# Antibody substitutions against D-ribose pyranase

A tyrosine on a β-strand, the only one in the site, marks the surface this antibody Fv is modelled against on D-ribose pyranase from Yersinia pseudotuberculosis serotype IB. Beside it runs a helix that mixes aliphatic side chains with glutamates. Every structure and binding effect described here is computed, and none is measured.

Target sequence: MKKGVLLNADISAVISRLGHTDQIVIGDAGLPIPATTTRIDLALTRGVPGFLQVVDVVTQEMQVENAYLAEEIVKNNPQLHEALLVLLTQLEQRQENQIALRYISHEAFKEQTKQSRAVIRSGECSPFANIILGSGVTF

Starting antibody: VH: QITLKESGPTLVKPTQTLTLTCTFSGFSLTPHYLRISWIRQPPGKALEWLASITHSDNKSNNPSLKSRLTVTKDTSKNQVVLTMTNMDPVDTATYYCARTSIFGLPDDYGAVWGQGTLVTVSS VL: DIQMTQSPSSLSTSVGDRVTITCRASQGIDDFLAWYQQKPGKAPKLLIYAADNLQSGVASRFSGSGSGTDFTFTISSLQPEDVATYFCQQDDYFSLTFGQGTKLEIK

Structure prediction before any mutation:
């Protein structure tokens, strides 16, 4: 068994192949997943796994230097948005870097998702619970 | 000890550009939920938000004043700069910078205001 | 844009009385509302955040309640040092909106 927190083989494989600036998406249960990207579907049932849990686990194995959120999360899912900003702040401390956080329209978010290496689907049912993570380097 | 201090001219002529500097200490702007916000209060009137900036350079401006406002930061100096063009006597107000948290979220820091600086716009 | 309507605009009452101030948002804002105290010539001081959380170092006679659109600020027993203007503030991350304020005086 792997000693790290991330046990999922498909996610581990994607992370191990990420180059600098490559992107992955972690999304809620409703996010459209482009046919051009690898789909990693973790949704078991409503709310399982939660979006924040997936982000937390994935970012323990992935060096992040950029993050994108849909603008709509701020007003439509403010409590998740707050928790996510805390998580990103803690991640910066662990990584000893700065994560450039940007907000884009949900439509622009869906377009940018087409360029990602994978889309990881959570069981999250709350709205706009989606993030694009841009890969950094550990060296 | 968390502090913010506004500095810049206290008297400006109509049509001139106002530049105010907020110098802060005792905290880091690195948490993504923190911002430096500029807010003004005309004498005897309500507070009016002007602009905000985050660690990641996410910027927002009051829409009614957007064409006149620029906000920038220099994190190496712990400074945030507000520029407001085409000043008019109605812009006479006390100008504050504040460390604000989204949604009123408490952190180790809480919301903290500078003392403010009165800027008078007259001939 | 979200508008914050505060009531009353002024209030005069006696030391020891219970004071209640209300704030109404033009649309739902969950619990993302703060209450401030401002004395003449001073910067605002945060008292209550996220509708009902008391800021560290603030007296326990101050409290807040509400969610959605209707919010209430209470001073359980008015003290002489509480003479000030009180106002609510909404923060939606991209903008700040302030109530017009309530001037509180002692008879």
């Amino acid at each position: 068994m792997k000693k790290g927190v991330l046990l999922n083989a498909d996610i581990s494989a994607v992370i191990s192949r990420l180059g600098h600036t490559d992107q992955i998406v972690i999304g809620d249960a409703g996010l459209p997943i482009p046919a051009t990207t690898t789909r990693i579907d973790l949704a078991l049932t409503r709310g399982v796994p939660g979006f924040l849990q997936v982000v937390d686990v994935v970012t323990q194995e992935m060096q992040v230097e950029n993050a994108y959120l849909a603008e709509e999360i701020v007003k439509n899912n403010p409590q998740l948005h707050e928790a996510l900003l805390v998580l990103l702040t803690q991640l910066e401390q662990r990584q000893e870097n700065q994560i450039a956080l940007r907000y884009i329209s949900h439509e622009a978010f869906k377009e940018q998702t087409k360029q990602s290496r994978a889309v990881i689907r959570s069981g999250e049912c709350s709205p706009f619970a989606n993030i694009i993570l841009g890969s950094g380097v550990t060296f | 000890q968390i502090t913010l201090k506004e500095s810049g001219p206290t008297l400006v002529k109509p049509t001139q550009t106002l530049t105010l500097t907020c110098t802060f200490s005792g905290f880091s702007l690195t948490p993504h939920y923190l911002r430096i916000s500029w807010i003004r209060q005309p004498p005897g009137k309500a507070l009016e938000w002007l602009a905000s900036i985050t660690h990641s350079d996410n910027k927002s401006n009051n829409p009614s004043l957007k064409s006149r406002l620029t906000v920038t930061k220099d994190t190496s100096k712990n400074q945030v700069v507000l520029t407001m063009t085409n000043m008019d006597p109605v812009d006479t107000a006390t100008y504050y910078c504040a460390r604000t948290s989204i949604f009123g979220l408490p952190d180790d820091y809480g919301a903290v205001w500078g003392q403010g600086t009165l800027v008078t716009v007259s001939s | 844009d979200i508008q914050m309507t505060q009531s009353p605009s002024s209030l005069s009452t006696s030391v020891g009385d219970r004071v209640t101030i209300t704030c109404r948002a033009s649309q739902g804002i969950d619990d993302f509302l703060a209450w401030y105290q401002q004395k003449p010539g001073k910067a605002p001081k945060l008292l209550i955040y996220a509708a009902d959380n008391l800021q560290s170092g603030v007296a326990s006679r101050f409290s807040g309640s509400g969610s959605g659109t209707d919010f209430t600020f209470t001073i359980s027993s008015l003290q002489p040092e509480d003479v000030a203007t009180y106002f609510c503030q909404q923060d939606d991350y991209f903008s700040l909106t302030f109530g017009q304020g309530t001037k509180l005086e002692i008879k």

HC and LC denote the antibody's heavy and light chains, and numbering is sequential along each chain. Initially, HC His32 and Tyr33 cover the helix around target Leu85 and Thr89, while HC Ser56 and Asn58 hydrogen-bond to the target backbone along and just before the strand. LC Tyr93 and Phe94 meet target Val74 and the strand's tyrosine, Tyr103. Each variant is built on the current lead and compared with it.

## HC His55→Leu

What happens when leucine replaces this CDR-H2 histidine? Predicted affinity is lower, and the starting design stays. The histidine rests against target Gln98, in a loop, whereas the variant cannot be placed reliably. A polar ring may suit the glutamine's amide better than a hydrocarbon does.

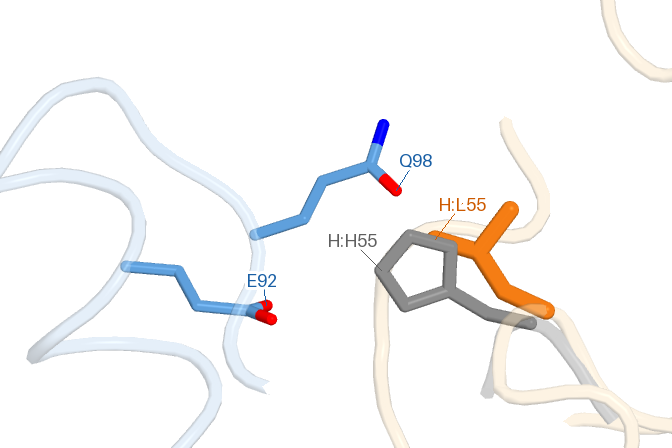
HC His55→Leu near target Glu92 and Gln98, with the old side chain gray, the new one orange and target residues blue. These views use one predicted model apiece and draw its polar contacts as dashes; the text goes by what most predictions agree on, which may be fewer bonds.

## LC Phe32→Tyr and Tyr93→Phe

What follows from adding a hydroxyl in CDR-L1 and removing one in CDR-L3? The calculation favors the pair, and both are carried forward. Either ring at LC 32 lies against target Pro78. LC Phe93 keeps target His81, Leu85 and Tyr103 but leaves Val74, and HC Ile102 gains contact with target Glu82. Phenylalanine plausibly suits its largely nonpolar surroundings, although this variant cannot divide the credit.

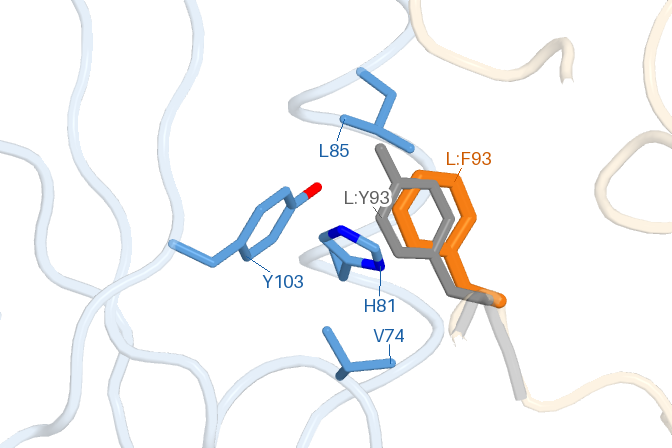
LC Tyr93→Phe among target Val74, His81, Leu85 and Tyr103.

## HC His32→Tyr and Asn58→Gln

How do larger polar side chains fare in CDR-H1 and CDR-H2? They are strongly disfavored by the calculation and are dropped. In the current lead, HC His32 nestles among target Leu85, Leu88 and Leu101 and hydrogen-bonds to Thr89 and Glu92, while HC Asn58 bonds to the backbone of target Leu101. The variant has no dependable binding geometry. Tyrosine may overfill the histidine's niche, but either substitution could be responsible.

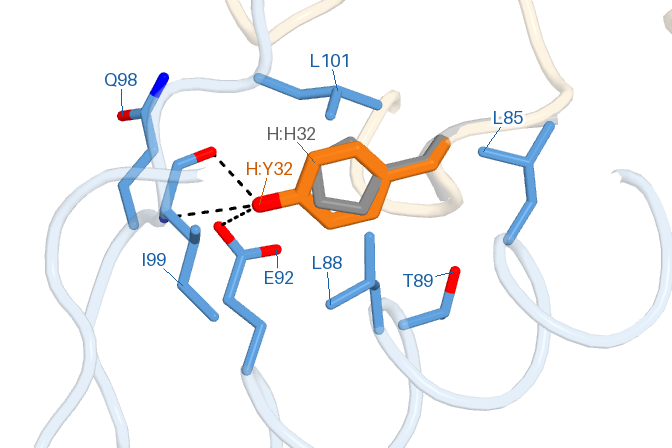
HC His32→Tyr with target Leu85, Leu88, Thr89, Glu92 and Leu101.

## HC Thr100→Trp and LC Tyr32→Phe

How does a CDR-H3 tryptophan combine with phenylalanine in CDR-L1? The variant has lower predicted affinity, so neither is kept. Neither residue at HC 100 touches the target consistently, and LC 32 still meets target Pro78. Among several shifts elsewhere, target Lys75 trades a salt bridge with LC Asp92 for a hydrogen bond with LC Gln27. The contacts at the substituted positions do not explain the decline.

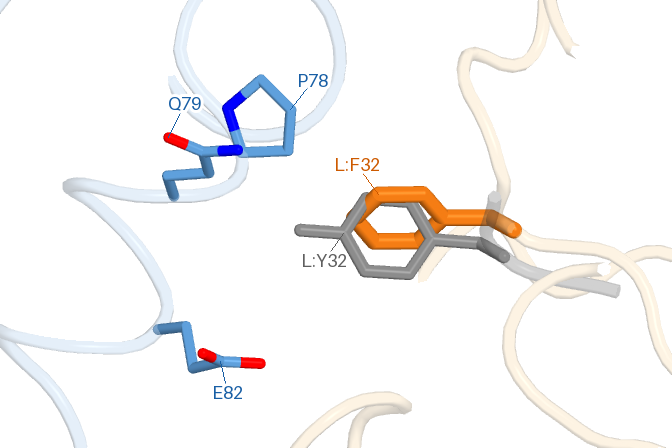
LC Tyr32→Phe beside target Pro78, Gln79 and Glu82.

## LC Tyr32→Trp

What does a larger ring do at this CDR-L1 position? Predicted affinity is much lower, and tyrosine remains. Tryptophan reaches beyond target Pro78 to Val74 and Lys75, but the heavy chain's contacts rearrange. Some appear, while HC Tyr33, Asn58 and Ile102 lose target Thr89, Tyr103 and Glu82, respectively. The indole may nudge the whole antibody into a poorer fit despite touching more locally.

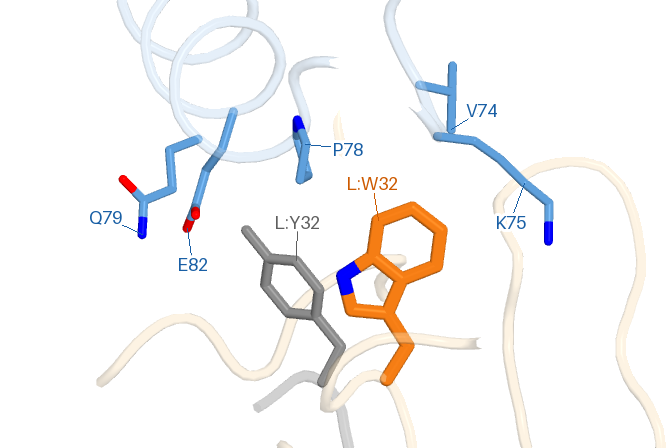
LC Tyr32→Trp with target Val74, Lys75, Pro78 and Glu82.

## HC Thr30→His and Ser56→Tyr

What if rings replace small hydroxyl-bearing residues in CDR-H1 and CDR-H2? Predicted affinity is higher, making this variant the current lead. HC Thr30 only grazes target Glu92, whereas histidine rests on Gln98. HC Tyr56 gives up serine's hydrogen bonds to the backbone of target Ile99 and Leu101, instead bonding to Glu92 and lying across Gln98, Ile99 and Ala100. HC His32 picks up a bond to the target's Ile99 backbone. Broader coverage of this loop and strand may explain the pair's gain.

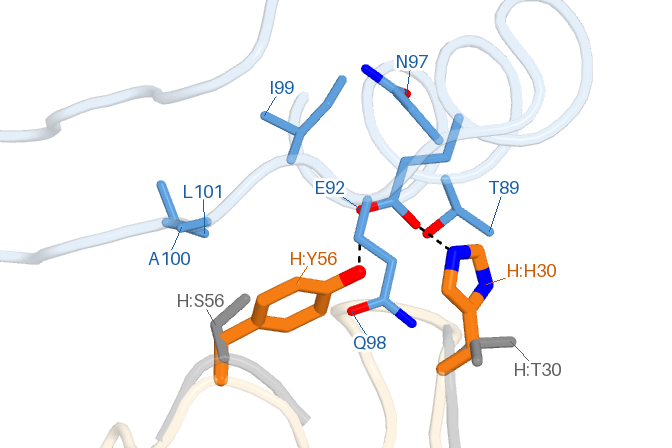
HC Thr30→His and Ser56→Tyr near target Glu92, Gln98, Ile99, Ala100 and Leu101.

## LC Phe93→Tyr

What is the effect of restoring this CDR-L3 hydroxyl alone? The calculation disfavors it, so phenylalanine stays. Tyrosine keeps the existing neighbors, adds target Val74 and hydrogen-bonds to Tyr103. However, HC His32 loses its packing against target Glu92, and HC Tyr33 against target Leu85. The new bond may not repay the cost of accommodating a polar group here.

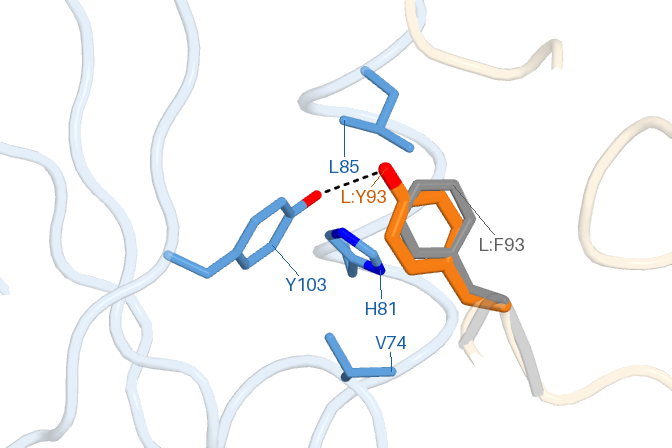
LC Phe93→Tyr among target Val74, His81, Leu85 and Tyr103.

## HC Tyr33→Trp and LC Asp30→Gln

How does a bulkier CDR-H1 aromatic fare alongside a neutral amide in CDR-L1? Predicted affinity falls sharply, and both are discarded. HC Tyr33 lies on target Leu85, Val86 and Thr89, while LC Asp30 only brushes target Pro78 and Gln79. No trustworthy arrangement emerges for the variant. Crowding of the helix by tryptophan is plausible, but the two effects are not separated.

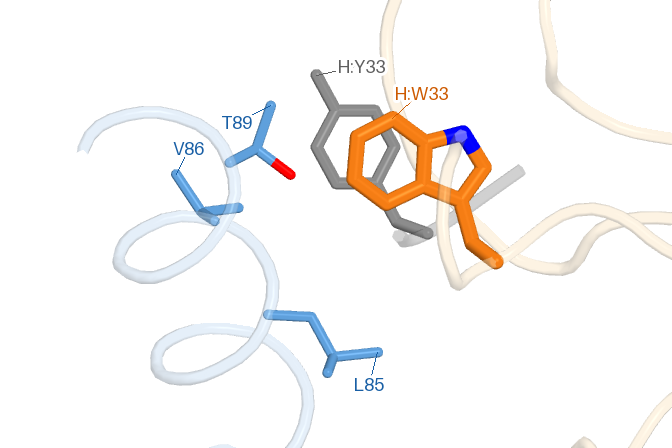
HC Tyr33→Trp beside target Leu85, Val86 and Thr89.

## HC Gly104→Arg

What comes of giving this CDR-H3 position a long, positive side chain? The substitution is favored by the calculation and joins the current lead. Glycine has no lasting target contact, whereas arginine hydrogen-bonds through its own backbone to target Glu82. Its charge probably also complements that acidic part of the helix.

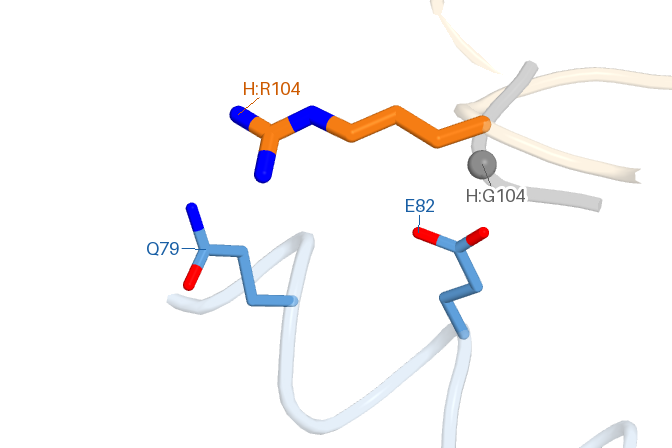
HC Gly104→Arg near target Gln79 and Glu82.

## HC Pro31→His and Asn58→Ile

What happens with histidine in CDR-H1 and a branched hydrocarbon in CDR-H2? Predicted affinity is far lower, and the current lead stands. HC Pro31 sits against target Thr89, and HC Asn58 touches target Tyr103 while bonding to the Leu101 backbone. The variant's placement is too uncertain to read new contacts. Losing proline's rigidity or putting a β-branched residue against the strand could each contribute.

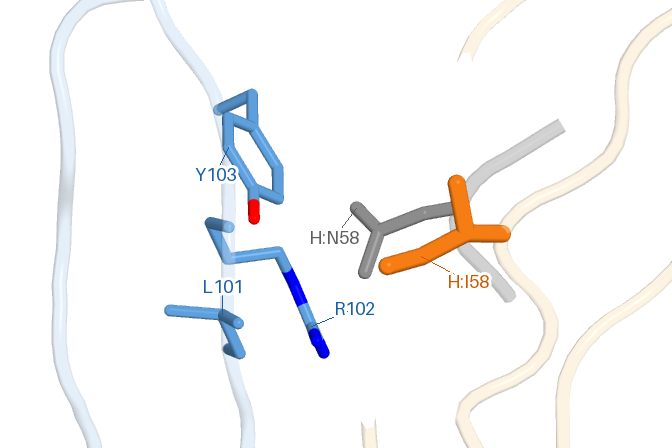
HC Asn58→Ile beside target Leu101, Arg102 and Tyr103.

## HC Asn58→Met and Leu105→Lys

How do long, flexible side chains fare in CDR-H2 and CDR-H3? Predicted affinity is essentially unchanged, and the pair is not adopted. Methionine keeps contact with target Tyr103 but loses asparagine's bond to the Leu101 backbone. Neither residue at HC 105 engages the target steadily. Meanwhile, HC His30 moves its hydrogen bonding from target Gln98 to Thr89 and Glu92. The asparagine's bond thus appears dispensable in this setting, perhaps because other changes compensate.

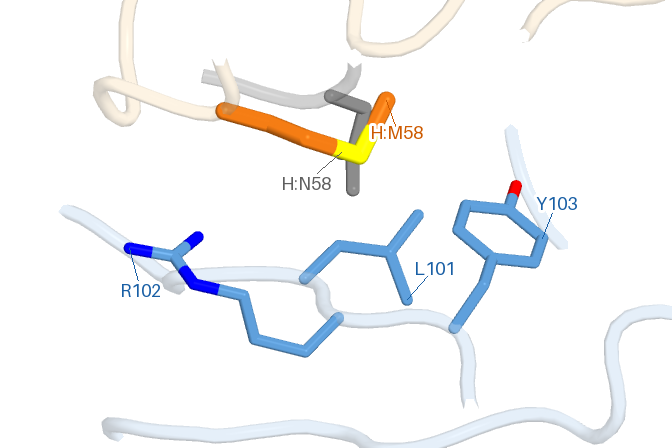
HC Asn58→Met beside target Leu101, Arg102 and Tyr103.

## LC Phe94→Trp

What does enlarging this CDR-L3 aromatic do? It raises predicted affinity and is carried forward. Tryptophan touches target Val74 and Tyr103, just as phenylalanine does, and neighboring LC Phe93 now reaches target Val74 too. The broader ring probably covers the same hydrophobic patch more completely.

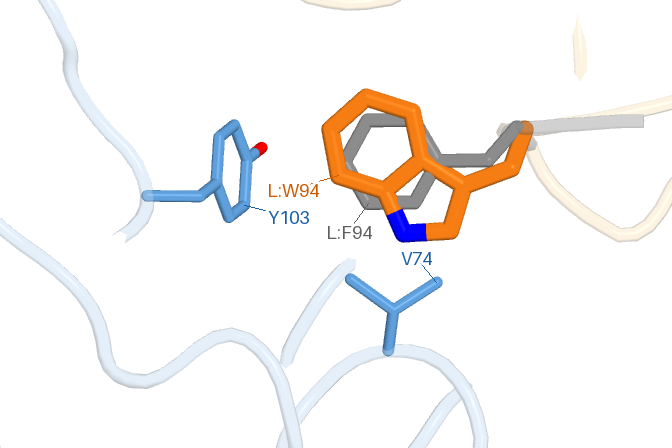
LC Phe94→Trp with target Val74 and Tyr103.

## HC Arg104→Gly and Pro106→Asp

What if CDR-H3 loses a positive charge and gains a negative one? Predicted affinity is probably lower, and neither substitution is kept. In the current lead, HC Arg104 holds target Glu82 through packing, a salt bridge and a backbone hydrogen bond, all absent with glycine. HC 106 makes no persistent contact as either residue. Weaker charge complementarity is a reasonable explanation, perhaps partly offset as HC Phe103 and Leu105 gain target Leu85 and Val86.

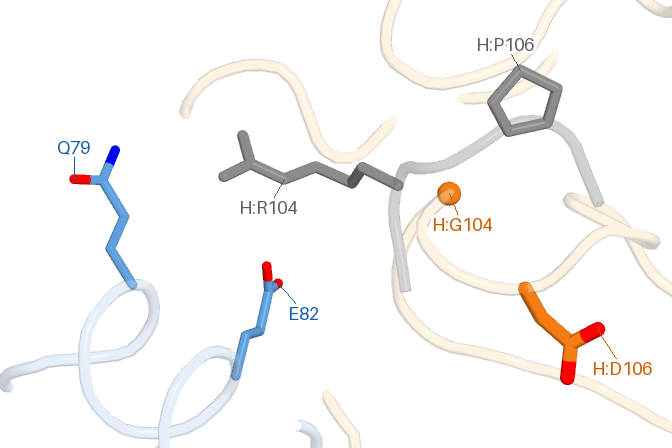
HC Arg104→Gly and Pro106→Asp with target Gln79 and Glu82.

## HC Tyr56→Ser

What happens when this CDR-H2 position alone returns to serine? The calculation strongly disfavors the reversal, so tyrosine is retained. Tyrosine bonds to target Glu92 and covers Gln98, Ile99 and Ala100, and without it the antibody finds no convincing placement. This isolates HC Tyr56 as important to the current lead, probably because it spans helix and loop. The separate value of HC His30 remains unknown.

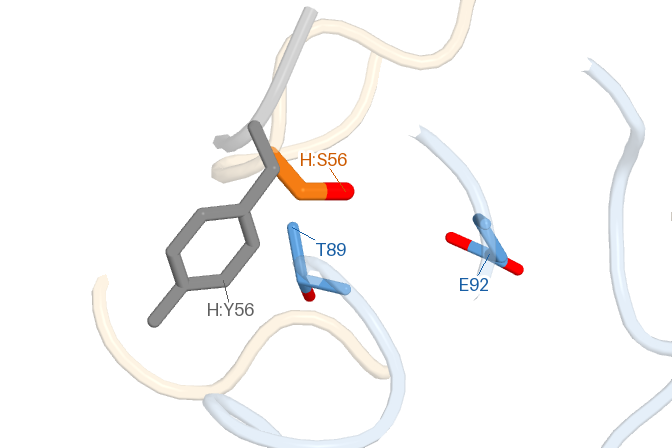
HC Tyr56→Ser near target Thr89 and Glu92, with the old binder laid onto the new pose.

## HC Ile102→Arg

How does arginine fare at this CDR-H3 position? Predicted affinity drops, and isoleucine stays. Isoleucine leans on target Glu82, but arginine hydrogen-bonds to the backbone of Val74 instead of pairing with the acid. HC Arg104 also loses its backbone bond to target Glu82, and HC Tyr56 loses target Gln98 and Ala100. The added arginine seems to disturb more than it supplies.

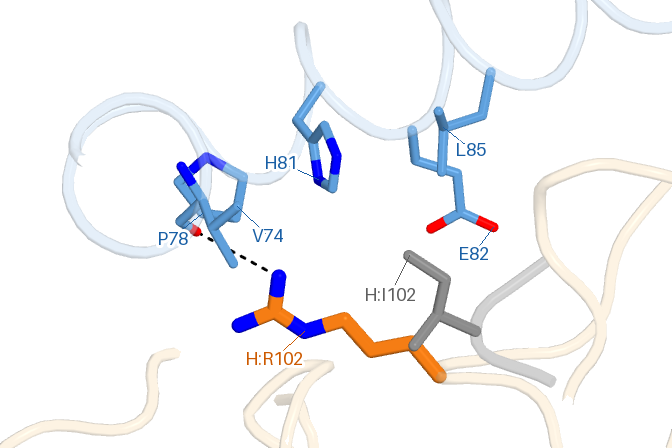
HC Ile102→Arg among target Val74, Pro78, His81, Glu82 and Leu85.

## HC Pro31→Tyr and Asn58→Trp

What do large aromatics do at these CDR-H1 and CDR-H2 positions? The pair is heavily disfavored by the calculation and is set aside. Proline contacts target Thr89, and asparagine contacts Leu101 and Tyr103, but their replacements cannot be positioned with confidence. Both variants lacking HC Pro31 fare very poorly, hinting that it shapes its loop. Both also alter HC 58, however, so the cause stays open.

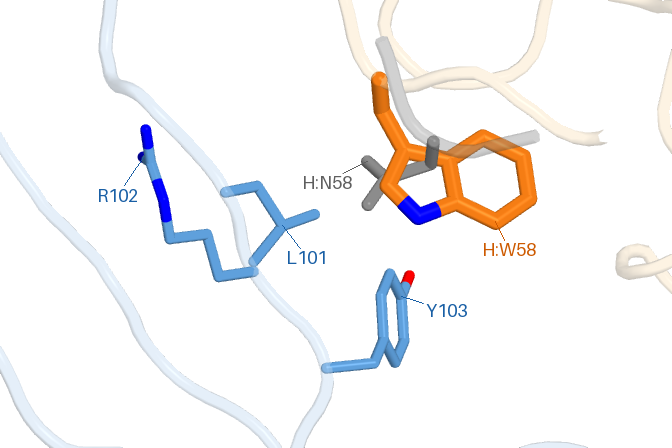
HC Asn58→Trp beside target Leu101, Arg102 and Tyr103.

## LC Tyr32→Phe

What follows from removing only this CDR-L1 hydroxyl? Predicted affinity is much lower, and tyrosine is kept. In the current lead, LC Tyr32 lies against target Pro78 and Glu82 and hydrogen-bonds to the latter. Phenylalanine cannot make that bond, and the variant yields no reliable complex. Since tryptophan is also disfavored here, the position appears to need both tyrosine's size and its hydroxyl.

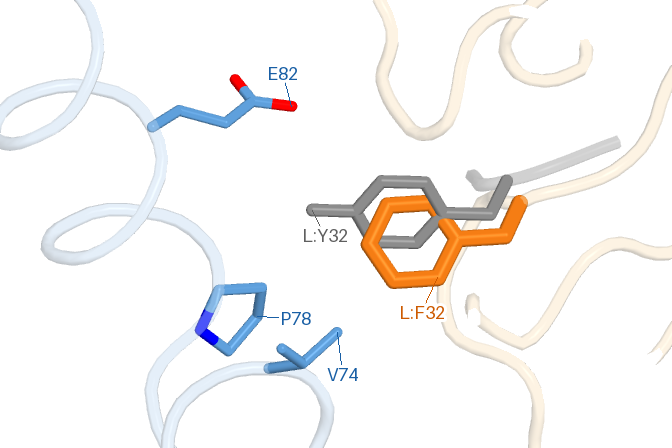
LC Tyr32→Phe near target Val74, Pro78 and Glu82, with the old binder superimposed on the new pose.

## HC Phe103→Gly

What happens when this CDR-H3 side chain is removed? The variant is disfavored by the calculation, leaving the current lead in place. Phenylalanine touches target Val86, while glycine makes no stable contact. LC Asp92 gains target Lys75, but HC His32 and Arg104 lose hydrogen bonds to target Ile99 and Glu82, and HC Tyr56 leaves target Gln98. The ring may both cover the valine and steady a loop that glycine loosens.

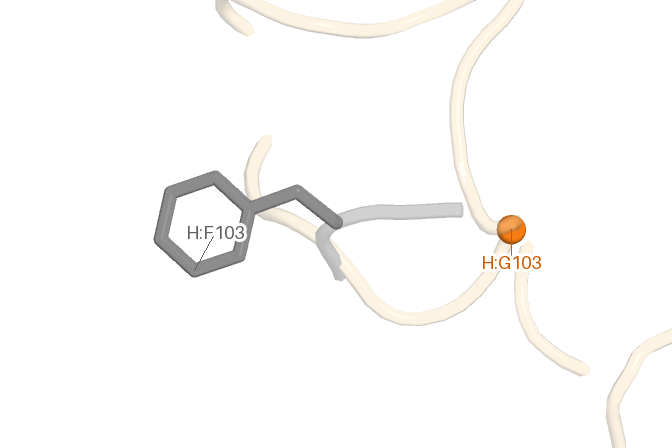
HC Phe103→Gly, with the old binder laid onto the new pose and no target residue close enough to be drawn.

## The resulting design

The best design is the one reached with LC Phe94→Trp. It also carries LC Phe32→Tyr and Tyr93→Phe, together with HC Thr30→His, Ser56→Tyr and Gly104→Arg. Its predicted affinity is far higher than that of the starting antibody, and its interface is modelled with confidence.

Final antibody: VH: QITLKESGPTLVKPTQTLTLTCTFSGFSLHPHYLRISWIRQPPGKALEWLASITHYDNKSNNPSLKSRLTVTKDTSKNQVVLTMTNMDPVDTATYYCARTSIFRLPDDYGAVWGQGTLVTVSS VL: DIQMTQSPSSLSTSVGDRVTITCRASQGIDDYLAWYQQKPGKAPKLLIYAADNLQSGVASRFSGSGSGTDFTFTISSLQPEDVATYFCQQDDFWSLTFGQGTKLEIK

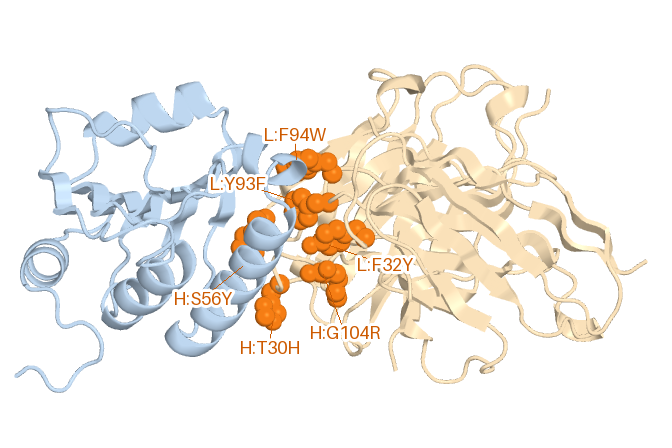
The whole final complex, with the target pale blue, the binder pale orange and side chains that differ from the start as orange spheres.

## What this target wants from a binder

The predictions favor aromatic cover for the target's nonpolar surface, with well-placed polar partners for its glutamates. Around target Val74, His81, Leu85 and Tyr103, they prefer phenylalanine at LC 93 beside tryptophan at LC 94. Target Glu82 is best served by a tyrosine hydroxyl at LC 32 and an arginine at HC 104, with HC Ile102 alongside. Tyrosine at HC 56 links target Glu92 to the stretch from Gln98 to Ala100.

Along the helix, the favored design keeps HC Pro31, His32, Tyr33 and Phe103, though only the last is tested alone. It also keeps polar HC His55 next to target Gln98. HC 58 retains asparagine against the strand, with methionine apparently tolerated in one pairing.

The calculations argue against tryptophan or phenylalanine at LC 32, a hydroxyl at LC 93, leucine at HC 55, arginine at HC 102, and shrinking HC 56 or 103. Paired substitutions that enlarge HC 31, 32 or 33 are all strongly disfavored. Extra contacts at one position do not ensure higher predicted affinity, so each substitution is best judged by what happens across the whole interface.